Student: The target is a helix-turn-helix transcriptional regulator from Flavobacteriaceae: MEPTQALLLANIKRIRKEKGLTQKDVAEGCGMLVPTYSRLERGGSNPSLASIVRIADALGIGVIELFQSSEIKDKSVAQKLSMINELSEYNRNVVTILLDSMIEKDRVEKLQDVKMKSRLSELNAIRKKA

The starting antibody Fv, numbered sequentially along each chain, is: VH: QVQLVQSGAEVKKPGSSVKVSCKASGGTSSIGLIHWVRQAPGQGLEWMGIIDSDDGDAYYNQRFKGRVTITADESTSTAYMELSSLRSEDTAVYYCARLYHGRRGGILTSVWGQGTLVTVSS VL: DIVMTQTPLSLSVTPGQPASISCRSSQSLVFRDGNNRLHWYLQKPGQSPQLLIYEASNRASGVPDRFSGSGSGTDFTLKISRVEAEDVGVYYCMQHRGASLTFGQGTKLEIK

Folding the sequences together gives this model.
Amino acid sequence: MEPTQALLLANIKRIRKEKGLTQKDVAEGCGMLVPTYSRLERGGSNPSLASIVRIADALGIGVIELFQSSEIKDKSVAQKLSMINELSEYNRNVVTILLDSMIEKDRVEKLQDVKMKSRLSELNAIRKKA
Amino acid sequence: QVQLVQSGAEVKKPGSSVKVSCKASGGTSSIGLIHWVRQAPGQGLEWMGIIDSDDGDAYYNQRFKGRVTITADESTSTAYMELSSLRSEDTAVYYCARLYHGRRGGILTSVWGQGTLVTVSS
Amino acid sequence: DIVMTQTPLSLSVTPGQPASISCRSSQSLVFRDGNNRLHWYLQKPGQSPQLLIYEASNRASGVPDRFSGSGSGTDFTLKISRVEAEDVGVYYCMQHRGASLTFGQGTKLEIK
Repeated sequence: MEPTQALLLANIKRIRKEKGLTQKDVAEGCGMLVPTYSRLERGGSNPSLASIVRIADALGIGVIELFQSSEIKDKSVAQKLSMINELSEYNRNVVTILLDSMIEKDRVEKLQDVKMKSRLSELNAIRKKA
Repeated sequence: QVQLVQSGAEVKKPGSSVKVSCKASGGTSSIGLIHWVRQAPGQGLEWMGIIDSDDGDAYYNQRFKGRVTITADESTSTAYMELSSLRSEDTAVYYCARLYHGRRGGILTSVWGQGTLVTVSS
Repeated sequence: DIVMTQTPLSLSVTPGQPASISCRSSQSLVFRDGNNRLHWYLQKPGQSPQLLIYEASNRASGVPDRFSGSGSGTDFTLKISRVEAEDVGVYYCMQHRGASLTFGQGTKLEIK
């Protein structure tokens, strides 16, 4: 399993439990069947970006929180920004797409889909080269 | 409106084990995340651990590691706490609880069992 | 483990008077969403504990508005504006910011 995916799934599970939520609670909040969500938590599927966003919303947190290690969450914003350049090309592009999506969501809803499609196409091209 | 009903009081000898049950009733399909908390006579509350009934993961207070085992049976909506190698200082009331349960709108609720007295004496 | 320290450990109050209980943690309980992972429970004589205040300042369902919680980070306070006879019992703060949950020692409230 890719390390970023492993971190994502561990954080989903940890945060769900910290909030006292069952798998059913999260599945209902993000529009998944309970068996589908349960398989995701066990690492049996690779969640889409749309699924990740809906899960974060169901957990009541920002999407970026799903990608934080416990070591990193105590760091300042400035320290975290300096670490972005140290990420793999794939992981840096994923973070960038997520940041772009959240910024656009706050500003202009009409243009969001076009921008996301363009960035996702770039991400797919990068994954093929890797 | 979930209720947690625990097994009855027990008297145990030092060195033995005790297993306390906690049954969820009230018509829900899952017992959820169940914590175990104990209270020695005249003392405060001590968290022992938690079971997530959905995935079977259990997490323990390190002060009890090696002596406590927490399990759940979803088919009977029942959680169990087993404490081994009992000593007199393990005499306490043992509670099961949903210490906090997230709900729509960010509201938290809590449900506690009635408690199970475990007396350890020679 | 995060250590939770309550003061006072015992409190005797004339009916109708205010009461205040302090809870301090050895580490910050602030979560990224700004909420504190700090709850207050009341255990009345002969009863199981019950949730009183969640996330530092929110009253649980059915809790009278004379109860209020405040504080952030490491310092938290539970206040009762006018103590009534039904408020007797032991008050516990509890943190769930860490992987292991911990309670304060408890504060026993009695009527003078």

Tutor: All structures and binding effects here are computed predictions, not measurements.

Student: What does the heavy-chain swap H:D54N do?

Tutor: H:D54 rests against Q23 (target residues carry no prefix) and hydrogen-bonds to its backbone. The variant is far inferior by the score and has no reliable pose. Asparagine is similar in size but neutral, so the negative charge probably matters.

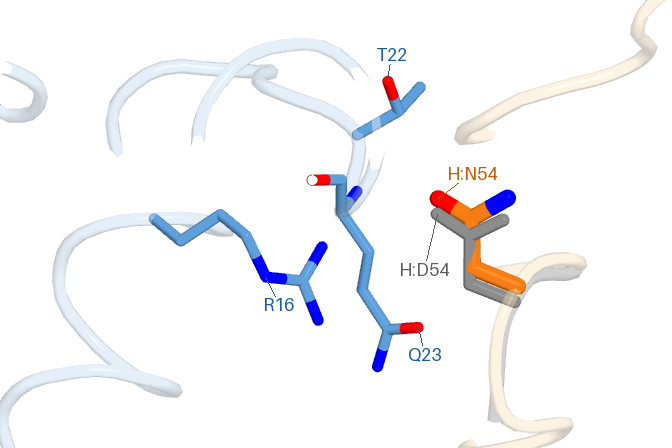
H:D54N overlaid on the earlier pose near R16, T22 and Q23, with the old side chain gray, the new one orange and target residues blue. Here and below, any dashes link polar atoms that lie close in one sampled model; the description keeps to bonds found in a majority of the models.

Student: What about H:L33W?

Tutor: H:L33 lies against K17, G20 and L21. Tryptophan comes out about level, so the start remains our baseline, the best design so far. The ring touches K17 and G20 and hydrogen-bonds to the L21 backbone, but the pose shifts and other contacts with K17 and K19 disappear, perhaps cancelling any gain.

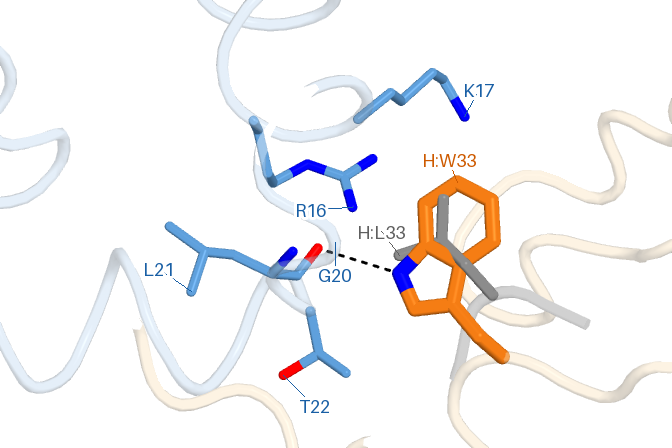
H:L33W beside target K17, G20 and L21.

Student: And L:F31Y/L:G98H, in the light chain?

Tutor: L:F31 only grazes E18, and L:G98 has no lasting target contact. This pair is superior by the score and becomes the baseline. L:Y31 hydrogen-bonds to E18 and packs against E18 and K19, while L:R32 gains contact with I15 and I61 and H:Y59 loses its hydrogen bond to K17. Since L:H98 makes no steady contact, the tyrosine hydroxyl is a plausible cause, but neither swap is tested alone.

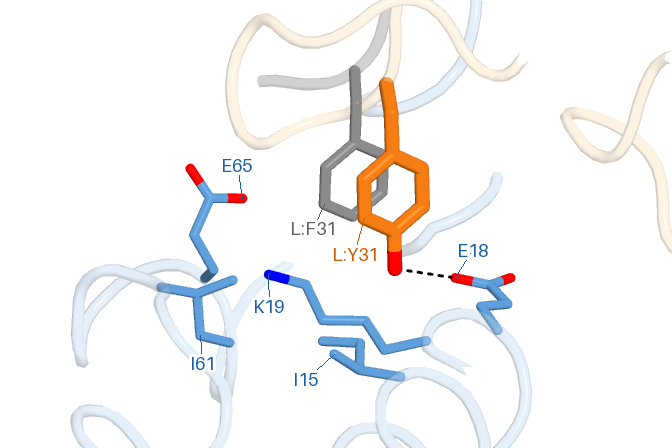
L:F31Y with target I15, E18, K19 and I61.

Student: How does H:D55F fare?

Tutor: H:D55 forms salt bridges with R16 and K17, though it sits near the like-charged E41. By the score, phenylalanine is far inferior, and no dependable pose emerges. A bulky, uncharged ring probably cannot replace those bridges.

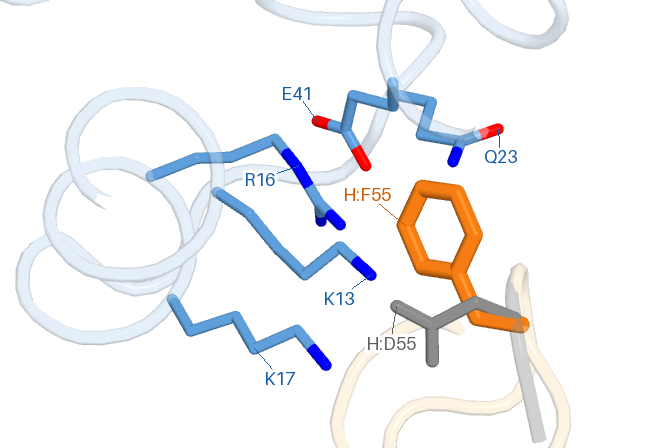
H:D55F overlaid on the earlier pose near target R16, K17 and E41.

Student: What happens with L:Y31H?

Tutor: L:Y31 has its hydrogen bond to E18 and lies along E18 and K19. The variant is inferior by the score, so tyrosine stays. Histidine bonds to E65 instead, and L:R32 leaves I15 and I61. The shorter side chain seems less able to cover E18 and K19.

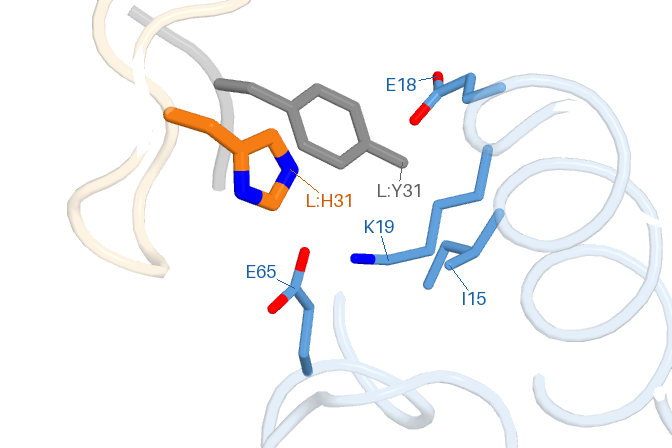
L:Y31H with target E18, K19 and E65.

Student: And H:G32I/H:D52N together?

Tutor: H:G32 just brushes T22, while H:D52 forms salt bridges with R16 and K17 and leans on K17. The result is far inferior by the score, with no trustworthy pose. Losing the charge is a likely cause, although crowding by isoleucine could also contribute.

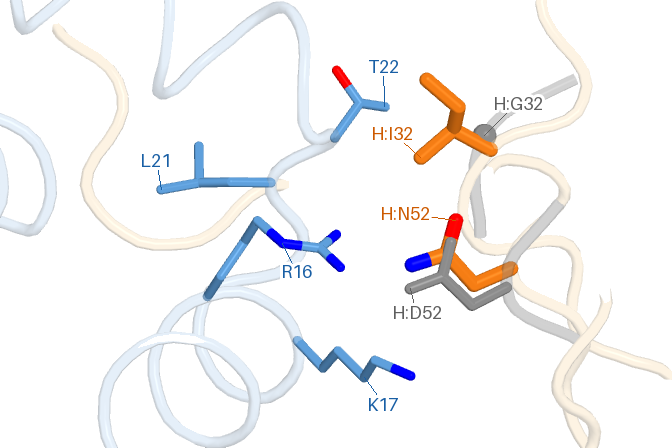
H:G32I/H:D52N overlaid on the earlier pose near target R16, K17 and T22.

Student: What does H:Y100R do?

Tutor: H:Y100, in the third heavy-chain loop, sits against K19 and G20. Arginine proves far superior by the score and joins the baseline. It forms a salt bridge with D25, and the pose shifts. H:H101 gains a backbone-to-backbone hydrogen bond with K19, H:D54 meets T22 and H:Y59 meets K17, while L:H96 lets go of E18. The gain probably reflects both the new charge pair and this reseating.

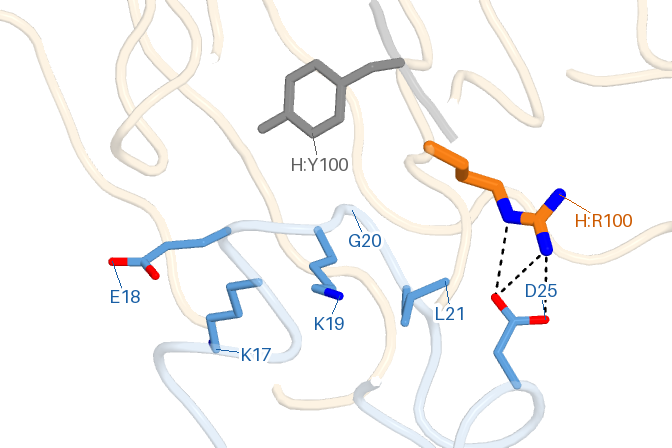
H:Y100R with target K19, G20 and D25.

Student: How about H:D55E?

Tutor: H:D55 still pairs with R16 and K17, close to E41. Against the new baseline, glutamate is far inferior by the score. It keeps both bridges, but H:D57 loses its bridge to K17, L:D33 loses its bridge to K19, and H:D54 parts from T22. The extra methylene apparently disturbs the surrounding network, so length seems to matter as well as charge.

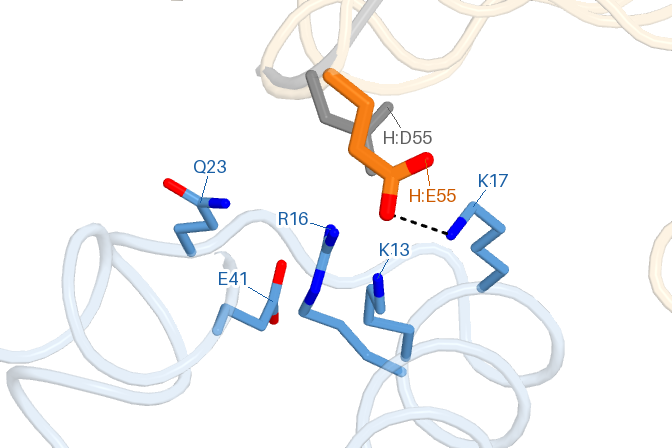
H:D55E beside target R16, K17 and E41.

Student: And L:A99L?

Tutor: L:A99, in the third light-chain loop, hardly reaches E18. This variant is superior by the score and is carried forward. Leucine packs against K17 and E18, and H:Y59 regains its hydrogen bond to K17, though H:R103 loses a salt bridge to the target's D57. Charged side chains have nonpolar stems, which leucine probably covers better than alanine.

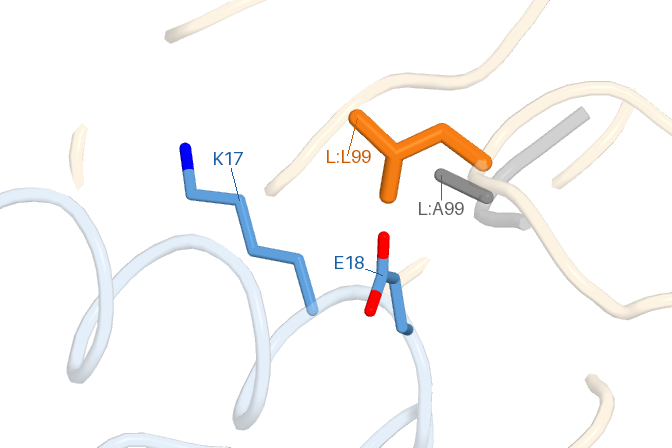
L:A99L with target K17 and E18.

Student: What comes of H:R104K?

Tutor: H:R104 forms a salt bridge with the target's D57. The score is essentially unchanged, and the baseline keeps arginine. Lysine makes the same bridge, suggesting that either positive side chain serves.

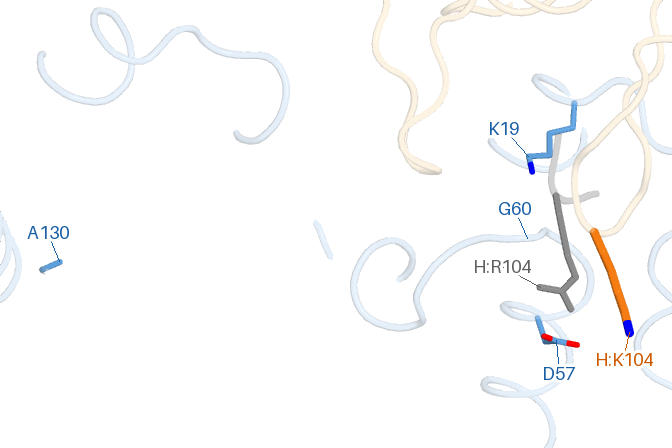
H:R104K near target K19, D57 and G60.

Student: What about H:D52E/H:D54H?

Tutor: H:D52 bridges to R16 and K17. H:D54 now bridges to R16 too, besides touching T22 and bonding to the Q23 backbone. The score rates this variant far inferior, and its pose is uncertain. Lengthening one acid and removing the other probably spoils the fit around R16, though the effects cannot be separated.

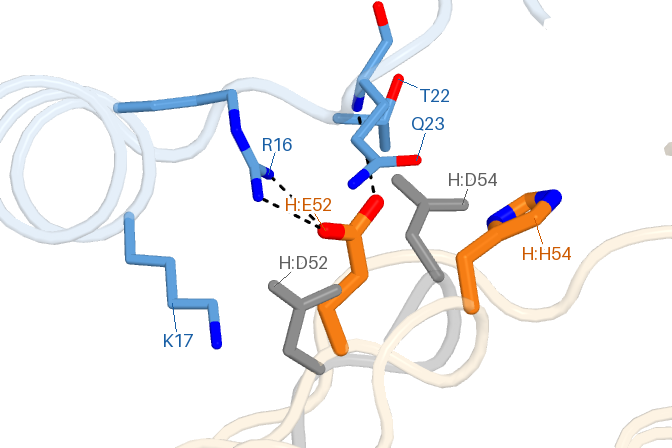
H:D52E/H:D54H with target R16, K17, T22 and Q23.

Student: And L:N35Y?

Tutor: L:N35 has no persistent contact with the target. The variant roughly ties with the baseline and is not kept. Tyrosine finds no steady partner either, which likely explains the tie.

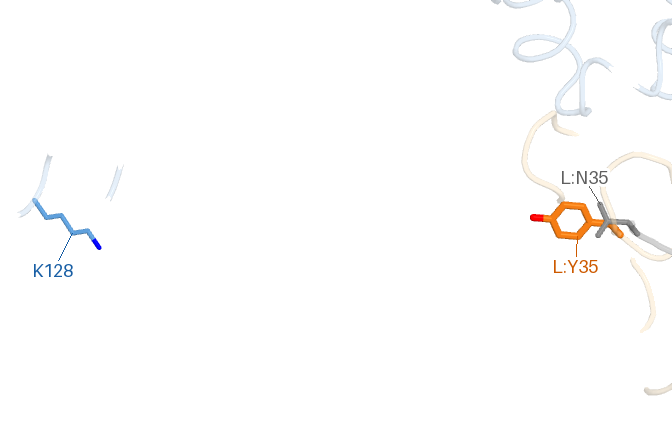
L:N35Y with target K128.

Student: How does H:R98K/H:R103K compare?

Tutor: H:R98 skims T22, while H:R103 has a backbone hydrogen bond with K19 and rests on A58. The pair scores about the same, so both arginines stay. H:K98 makes no stable contact, H:K103 forms a salt bridge with the target's D57, and H:R100 reaches L21. This may be an even trade of contacts.

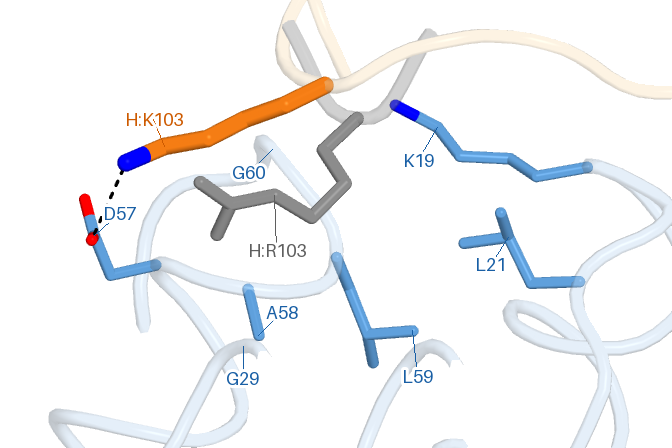
H:R103K near target K19, D57 and A58.

Student: What does L:R32F/L:R37W do?

Tutor: L:R32 bridges to E18 and E65 and touches I15, with the positive R14 nearby. L:R37 hydrogen-bonds to the E18 backbone. By the score the variant is comparable, and the baseline stands. L:F32 lies against R14, I15, E65 and K73, and L:W37 against E18 and K19. Aromatic packing and relief of the repulsion may offset the lost polar bonds.

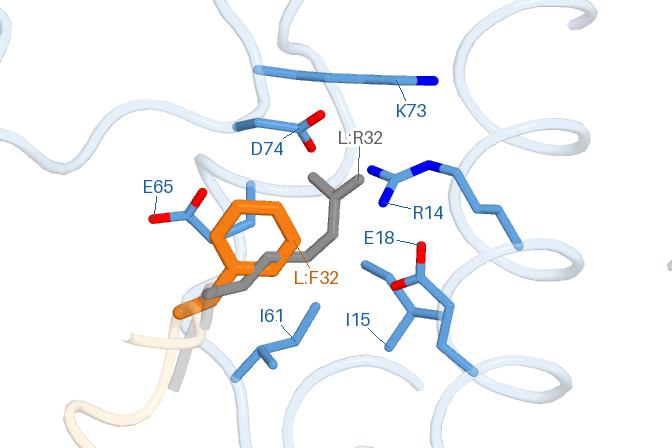
L:R32F among target R14, I15, E65 and K73.

Student: And L:R97L?

Tutor: L:R97 makes only glancing contact with E18 and D74. Leucine is neither clearly superior nor inferior by the score and is not adopted. It still just grazes E18, while L:H98 gains a hydrogen bond to E18 and L:R32 touches I61. The position seems peripheral, and the contacts do not explain why those gains count for so little.

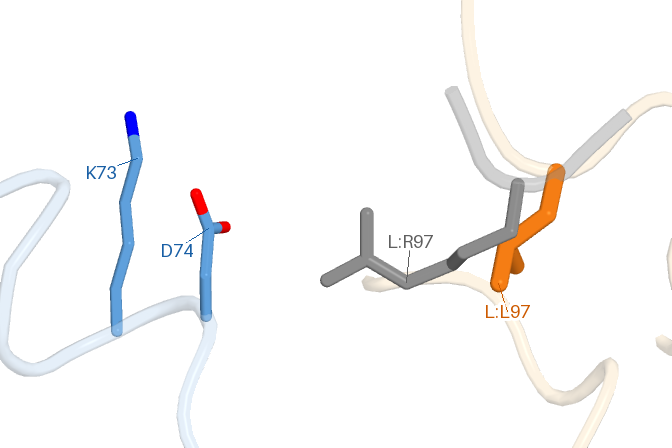
L:R97L near target K73 and D74.

Student: Which design is best overall?

Tutor: The one carrying H:Y100R/L:F31Y/L:G98H/L:A99L. It is far superior to the start by the score, and its interface is confidently predicted: VH: QVQLVQSGAEVKKPGSSVKVSCKASGGTSSIGLIHWVRQAPGQGLEWMGIIDSDDGDAYYNQRFKGRVTITADESTSTAYMELSSLRSEDTAVYYCARLRHGRRGGILTSVWGQGTLVTVSS VL: DIVMTQTPLSLSVTPGQPASISCRSSQSLVYRDGNNRLHWYLQKPGQSPQLLIYEASNRASGVPDRFSGSGSGTDFTLKISRVEAEDVGVYYCMQHRHLSLTFGQGTKLEIK

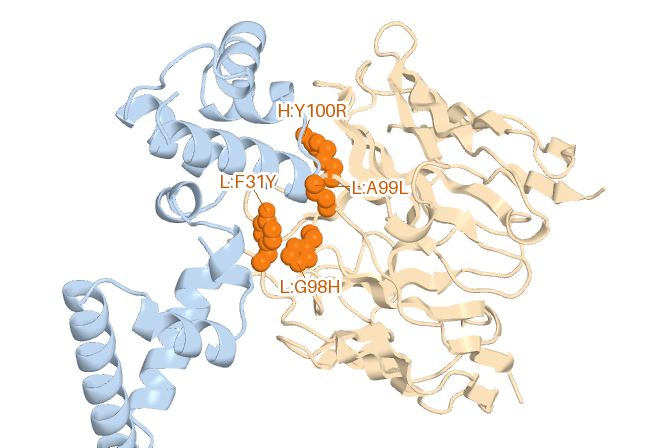
The whole final complex, with the target pale blue, the binder pale orange and side chains that differ from the start as orange spheres.

Student: So what does this target want from a binder?

Tutor: The predictions favor a close match to the charges from R16 to D25. Short acids at H:D52, H:D54 and H:D55 surround R16 and K17, supported by H:D57 and H:Y59. Positive side chains meet the target's acids, with H:R100 at D25 and arginine or lysine at H:104 facing the target's D57.

Along K17 to G20, they favor packing combined with polar bonds: leucines at H:33 and L:99, tyrosine at L:31 for E18, and L:D33 and the H:H101 backbone for K19. The swaps tried at H:33, H:98, H:103, L:32, L:35, L:37 and L:97 are tolerated without clear benefit.

They disfavor histidine at L:31 and, above all, disturbing the aspartates at H:52, H:54 and H:55. Every variant that alters one is predicted to bind far worse, even when the charge is kept.